Designing a minibinder against an enoyl-CoA hydratase

How does a small protein grip a surface where oily side chains lie among hydroxyls and carboxylates? Covering nonpolar groups is generally favourable, but a polar group stripped of water needs a new partner. This site on an enoyl-CoA hydratase from the Terrabacteria group poses that problem to a helical binder of 63 residues.

Target sequence: MKQYRLEDLSIGDTASISKQFSESDVLGYAAVSGDVNPVHLSEEYAKTSPFKTRIVHGMLVGGLFSSIFGTIMPGIGTIYTHQSLKFTKPVFLNDTITATVTVKEKILEKNRVIFDCIAKNQNGDIVIVGEAQLMPPR

Starting binder: MKLSEQQLENLVVVILANLPHMNPKEKRVMLETLIDILKRRGADSELIEIVEREYDRVRRENQ

In silico complex, binder last:
Amino acid sequence: MKQYRLEDLSIGDTASISKQFSESDVLGYAAVSGDVNPVHLSEEYAKTSPFKTRIVHGMLVGGLFSSIFGTIMPGIGTIYTHQSLKFTKPVFLNDTITATVTVKEKILEKNRVIFDCIAKNQNGDIVIVGEAQLMPPR
Amino acid sequence: MKLSEQQLENLVVVILANLPHMNPKEKRVMLETLIDILKRRGADSELIEIVEREYDRVRRENQ
Repeated sequence: MKQYRLEDLSIGDTASISKQFSESDVLGYAAVSGDVNPVHLSEEYAKTSPFKTRIVHGMLVGGLFSSIFGTIMPGIGTIYTHQSLKFTKPVFLNDTITATVTVKEKILEKNRVIFDCIAKNQNGDIVIVGEAQLMPPR
Repeated sequence: MKLSEQQLENLVVVILANLPHMNPKEKRVMLETLIDILKRRGADSELIEIVEREYDRVRRENQ
């Protein structure tokens, strides 16, 4: 896995990953996180919700940004200090989500980098908009 | 894509731990959902039986 120090990053640099979210992913996340809301687990219950079927946990989808930061860019040694997330559309079971992070700002005196975070479904719909602040490895 | 028996057991533990925060209708929905998941995912019969006993208990308490 790569390591990007602050000097190795340029404003506008991007990294992406894609993942299809299965029922198994949702069940595993529910077990680990404790979020057993029936809108994620029960198709019968979810049919009565505004979403009309089961949805994937927003925080599970948001975890894709953490995967990029910790393993791709800036990579190993990065400390993840801040994350904002706005959940703009539901994610349904078996949707494929592409998460993309883009270097927005560098703060040299604090060894900080700020990323724009966007997640889109397979139809190009934005499902998450966010911002992250990280400390790259020295 | 196949959940391990340990993963199914973890799901049971967390759902059962949440039952005290649920009203009777919610308990029934969650336990029915859990039994359905366990059967579809091929959980060991012992695990299914634990949840079925809890479901029976919840139904009797609401009679």

Every structure and outcome here is computed, and none is measured in an experiment. Each trial makes its replacements in the best design so far, and they are carried forward only if they improve on it.

Trial 1 is E26D, at a position in the binder's second helix with no steady target contact. How does predicted affinity change?

Prediction: It holds about steady. D26 is equally uninvolved, which probably explains the result, although binder V14 shifts from target V36 to A31.

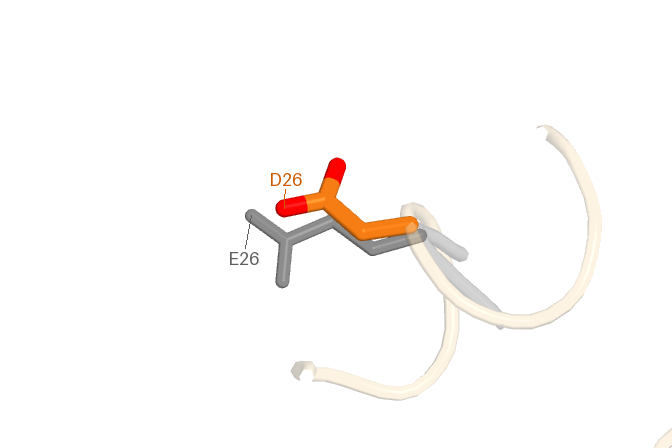
E26D, with the old side chain gray and the new one orange; target residues, blue in close-ups, are too distant to appear. The close-ups each come from a single predicted structure, whose polar contacts are dashed; a bond that most other predictions lack is treated as absent in the text.

Trial 2 is R41T. Binder R41 forms a salt bridge with target E23 and a hydrogen bond with target S24. Is this an upgrade or a downgrade?

Prediction: Neither, a sideways move. T41 loses both interactions, suggesting that the arginine gains little from polar partners that water can also satisfy.

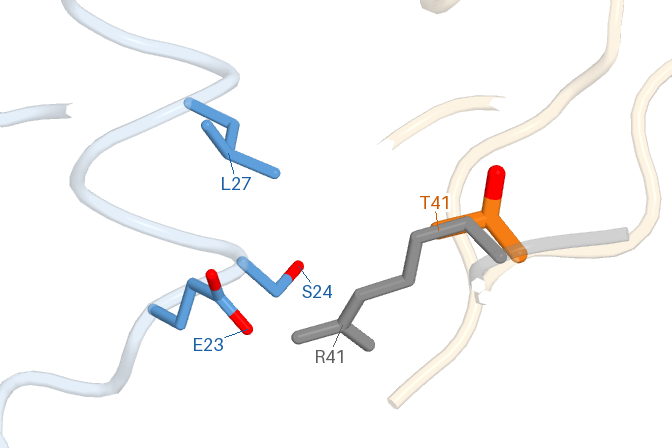
R41T beside target E23, S24 and L27.

Trial 3 is L11F, in the first helix, where the leucine rests against target L27 and A31. Does affinity improve?

Prediction: No, modelled affinity drops. The binder can no longer be placed reliably, so its new contacts are unknown. The ring may fit poorly in a space suited to leucine.

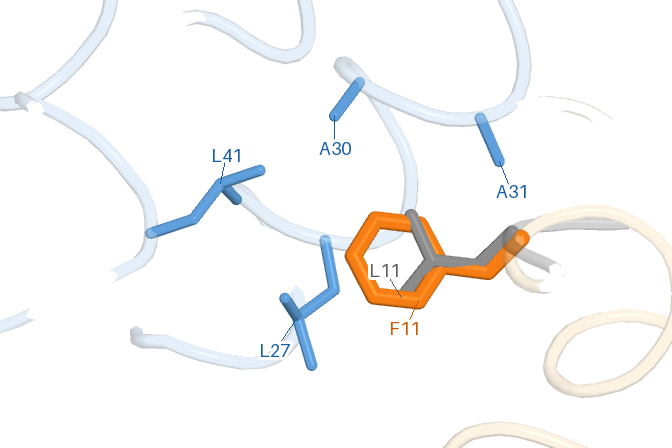
L11F with target L27, A30, A31 and L41.

Trial 4 is L11A/V29S/R41Y. Binder L11 contacts target L27 and A31, binder V29 grazes target S42 and Y45, and binder R41 bonds to target E23 and S24. Should you prioritize this variant?

Prediction: No, expected binding falls, and again no trustworthy pose emerges. Losing the leucine's fit is a plausible cause, but three simultaneous replacements cannot be judged separately.

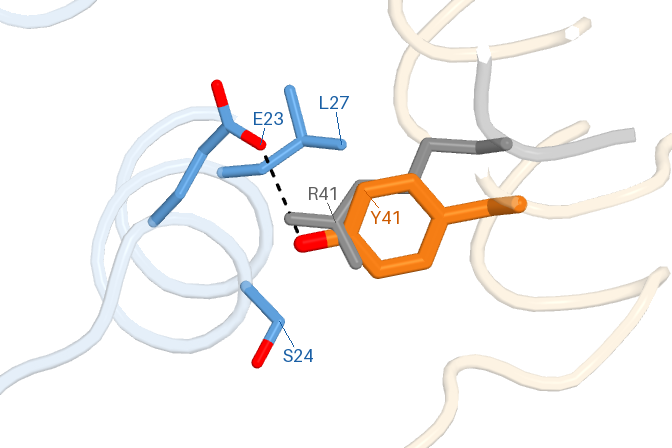
R41Y near target E23, S24 and L27.

Trial 5 is L3N, in the binder's opening loop, where the leucine lies against target S24 and L27. Does it weaken the binder?

Prediction: No, computed binding is about the same. N3 leaves the target, and the hydrogen bonds from binder M1 and R41 to target S24 disappear. Binder Q7 reaches target G28 and binder V14 trades target V36 for A31, which may compensate.

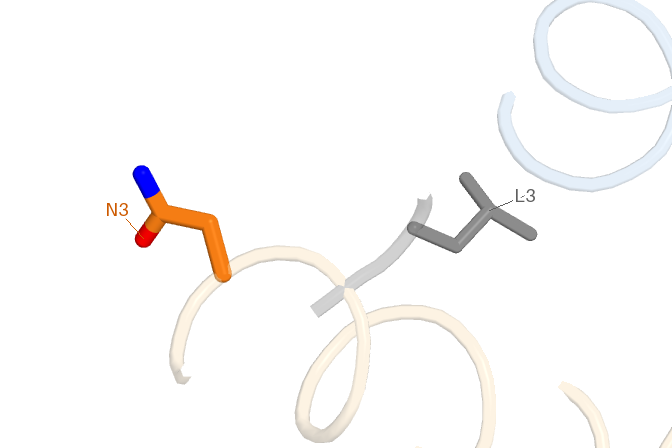
L3N, with the old binder overlaid on the new pose and no target residue near enough to draw.

Trial 6 is M1D. The methionine hydrogen-bonds to target S24 through its backbone. How is the favourability of binding affected?

Prediction: It goes up in the model, and M1D is carried forward. D1 keeps the backbone bond and adds side-chain hydrogen bonds to target S22 and S24. A carboxylate readily accepts bonds from serine hydroxyls, the likely source of the gain.

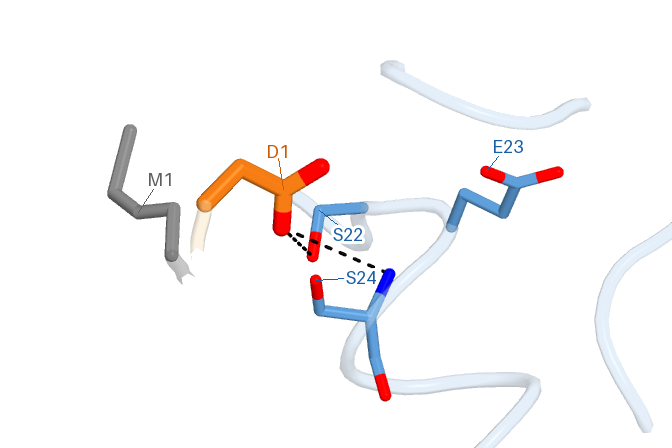
M1D beside target S22, E23 and S24.

Trial 7 is M30L, replacing a side chain that leans on target V36 and P38. What happens to predicted affinity?

Prediction: It stays about level. L30 retains only target P38, so the methionine's reach to target V36 appears dispensable.

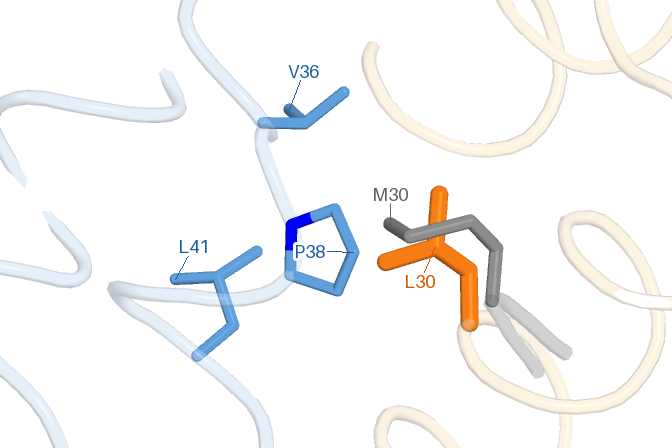
M30L with target V36, P38 and L41.

Trial 8 is R41Y alone, removing the arginine that pairs with target E23 and hydrogen-bonds to target S24. Upgrade or downgrade?

Prediction: A large upgrade in modelled binding, and Y41 joins D1 in the best design so far. The tyrosine hydrogen-bonds to target E23 and lies across target E23, S24 and L27. Binder V14 gains target A31, while binder D1 loses its backbone bond. Tyrosine seems to suit this mixed patch by offering both a broad ring and a hydroxyl. Notice that trial 4 contains the same replacement: a losing combination can conceal a useful member.

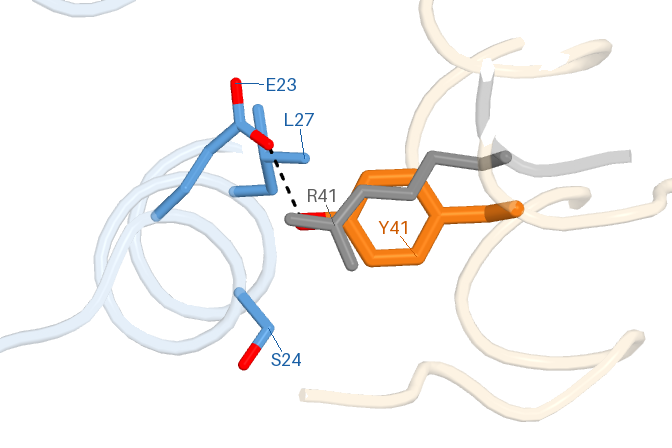
R41Y with target E23, S24 and L27.

Trial 9 is Y41H, exchanging the ring that covers target E23, S24 and L27 for another aromatic. Does this improve affinity?

Prediction: No, predicted affinity drops sharply. H41 still hydrogen-bonds to target E23 but packs only against target L27, and binder D1 rearranges at target S24. The hydrogen bond apparently is not enough without the larger ring's coverage.

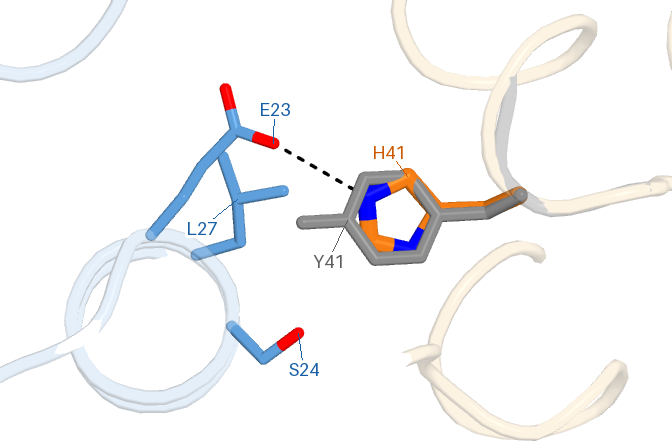
Y41H beside target E23, S24 and L27.

Trial 10 is K2S, at a lysine that only brushes target S24. Does it deserve priority?

Prediction: Not particularly, as expected binding is little changed. S2 is just as peripheral, and binder D1 loses its packing against target S24 at no evident cost.

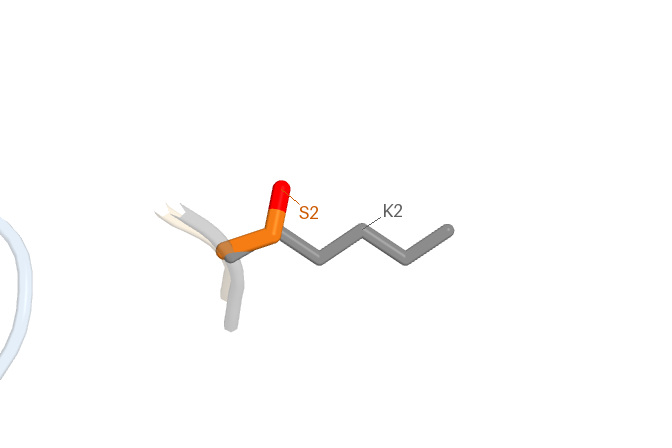
K2S, with no target residue close enough to show.

Trial 11 is I37W, where the isoleucine sits against target L27. Does this make a weaker binder?

Prediction: Yes, far weaker in the model. W37 touches target L27 and L41, and binder M30 also reaches target L41. However, binder D1, V14 and I15 lose packing against target S24, A31 and V36, respectively. The bulky indole probably pushes other parts of the interface out of place.

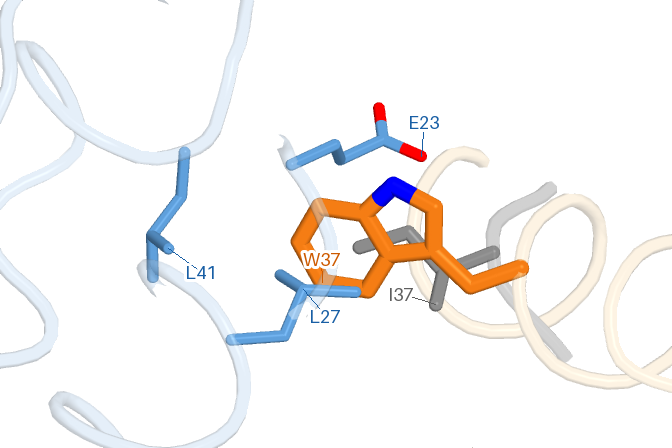
I37W among target E23, L27 and L41.

Trial 12 is V14S/R40Q/Y41F. Binder V14 covers target A31, G34 and V36, binder R40 forms a salt bridge with target E23, and binder Y41 bonds to that glutamate while covering it and target S24 and L27. How does the favourability of binding respond?

Prediction: It falls steeply in the model. S14 only skims the surface, Q40 hydrogen-bonds to target E23 without a charge, and F41 keeps target S24 and L27 but loses E23. Binder N10 gains target A31, while binder L11 loses target L27. Any of the replacements could contribute.

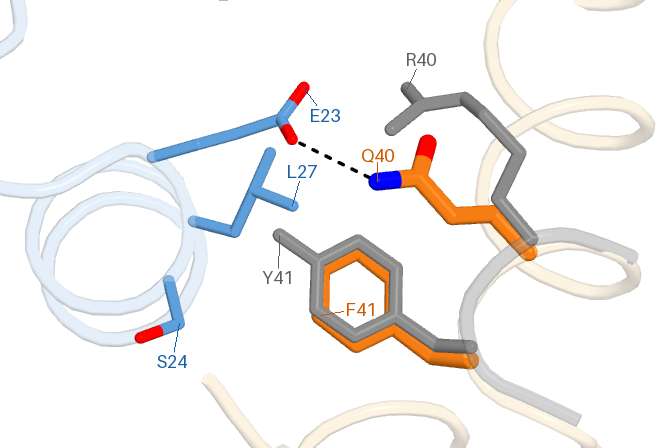
R40Q/Y41F with target E23, S24 and L27.

Trial 13 is D1S/V14S/Y41T. Binder D1 hydrogen-bonds to target S22 and S24, the valine covers target A31, G34 and V36, and the tyrosine spans target E23, S24 and L27. What change in predicted affinity follows?

Prediction: A large fall. S1 holds target S24 only through its backbone, S14 makes glancing contact, and T41 has no steady partner. Trials 2 and 8 suggest that threonine in place of tyrosine is costly, though its share is not isolated here.

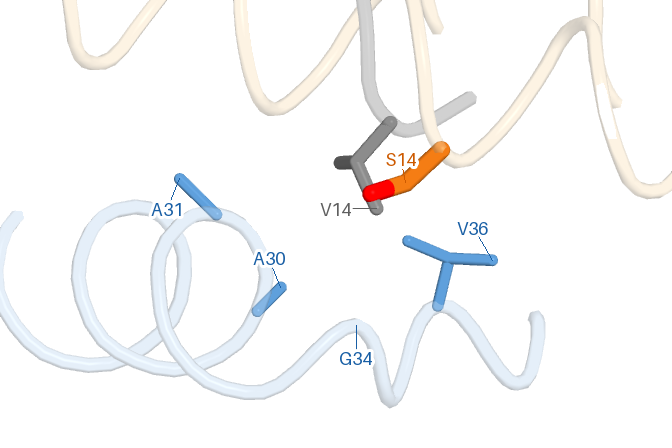
V14S near target A30, A31, G34 and V36.

Trial 14 is N10D/N18A/R28I. Binder N10 grazes target A31, binder N18 rests on target V36, and binder R28 forms a salt bridge with target E44. Is the variant a step up or down?

Prediction: Neither, as computed binding barely moves. D10 still grazes target A31, A18 scarcely reaches target V36, and I28 has no lasting contact. The lost interactions seem to matter little, unless their effects are offset.

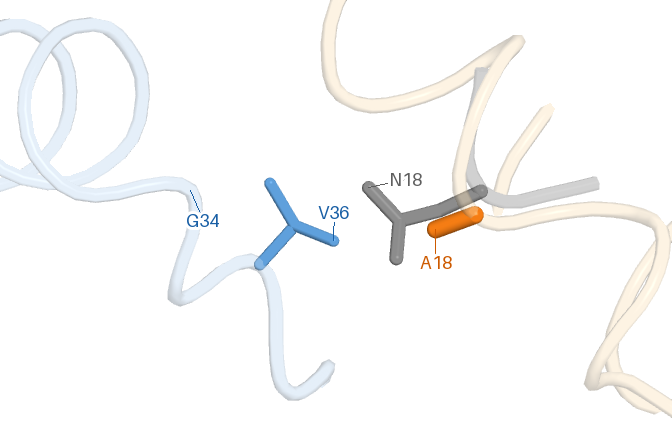
N18A near target G34 and V36.

Trial 15 is N18A alone, shortening the side chain that rests on target V36. Does affinity improve?

Prediction: No, predicted affinity is steady. A18 keeps only a faint contact with that valine, supporting the idea that the asparagine contributes little.

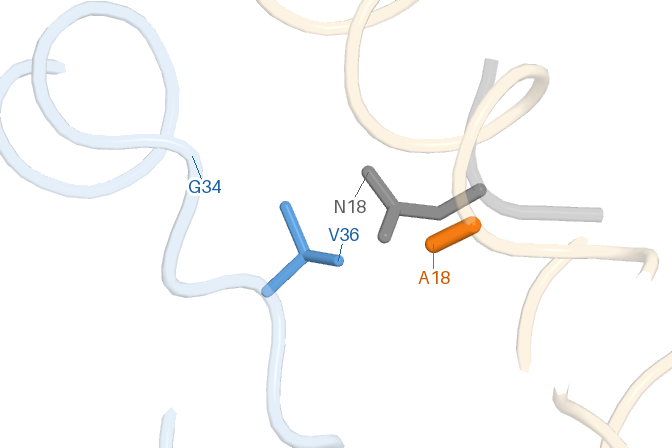
N18A with target G34 and V36.

Trial 16 is D1V. The aspartate hydrogen-bonds to target S22 and S24 but lies near the like charge of target E23. Should you prioritize it?

Prediction: No, expected binding falls greatly. V1 makes no steady target contact. As with the original methionine, its side chain cannot hydrogen-bond, and those bonds appear to outweigh any repulsion.

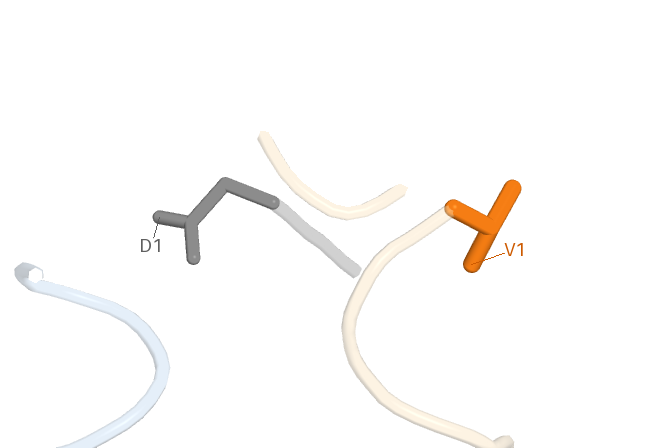
D1V, with the old binder overlaid on the new pose and no target residue within drawing range.

Trial 17 is R28K, at the arginine paired with target E44. Is the binder weaker?

Prediction: No, modelled binding is essentially unchanged. K28 keeps the charge but loses the salt bridge, which, as in trial 14, looks expendable.

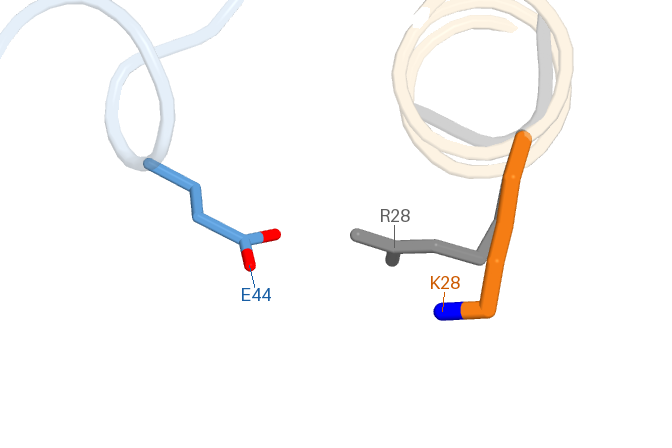
R28K with target E44.

Trial 18 is R40H. The arginine pairs with target E23 while lying close to the positive target R54. How is the favourability of binding affected?

Prediction: It goes down in the model. H40 hardly reaches target E23, probably because histidine is shorter and mostly uncharged. This salt bridge seems to matter more than those of binder R28 or the original R41.

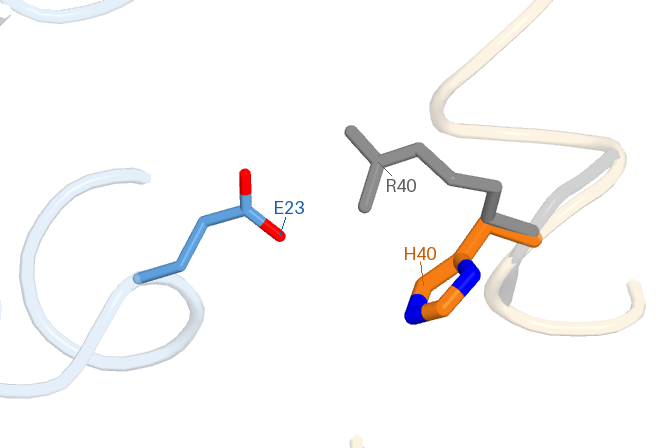
R40H with target E23.

Trial 19 is V14N/N18A/E46R. Binder V14 covers target A31, G34 and V36, binder N18 rests on target V36, and binder E46, in the third helix, has no steady target contact. How does predicted affinity change?

Prediction: It rises, and all three replacements are kept. N14 hydrogen-bonds to the backbone of target A30 and A31 and lies against target G34. A18 grazes target V36, and R46 has no steady partner. Binder N10 settles against target A31 as binder L11 moves from there to target A30, and binder D1 loses its bond to the backbone of target S24. Binder R40 is also no longer close to target R54. An amide satisfying backbone groups near the end of a helix is an attractive explanation, since N18A alone is neutral, but neither V14N nor E46R is tested separately.

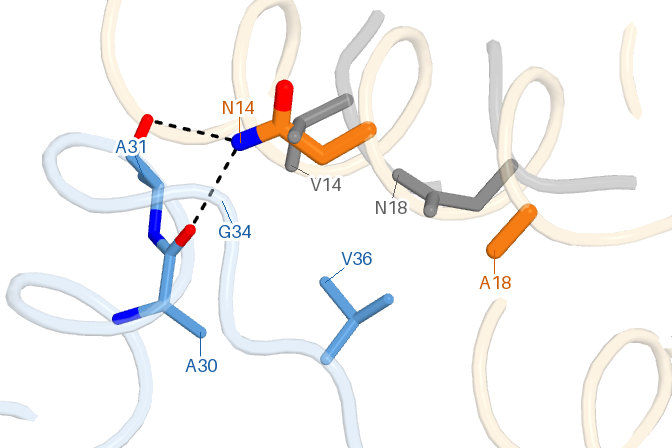
V14N/N18A with target A30, A31, G34 and V36.

The best design overall comes from trial 19 and carries M1D/V14N/N18A/R41Y/E46R. It is predicted to bind far better than the start, with a confidently modelled interface.

Final binder: DKLSEQQLENLVVNILAALPHMNPKEKRVMLETLIDILKRYGADSRLIEIVEREYDRVRRENQ

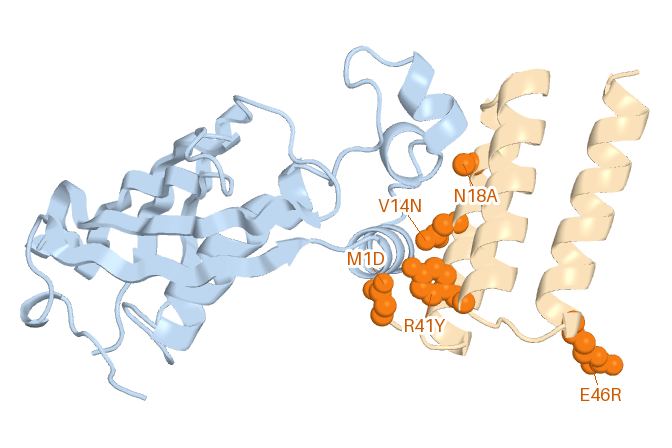
The final complex, with the target pale blue, the binder pale orange and side chains that differ from the start as orange spheres.

What does this target want? The predictions most clearly favor aspartate at binder position 1, hydrogen-bonding to target S24, and tyrosine at 41, bonding to target E23 while covering target S24 and L27. They also favor arginine at 40 for its salt bridge to target E23, and moderate aliphatic side chains, leucine at 11 and isoleucine at 37, against target L27. Asparagine at 14, facing the target backbone, is favored less certainly because it arrives in a combination. Binder positions 2, 3, 18, 26, 28 and 30 tolerate the replacements tried. The predictions argue against bulky aromatics at 11 or 37, a nonpolar side chain at 1, and histidine at 40 or 41.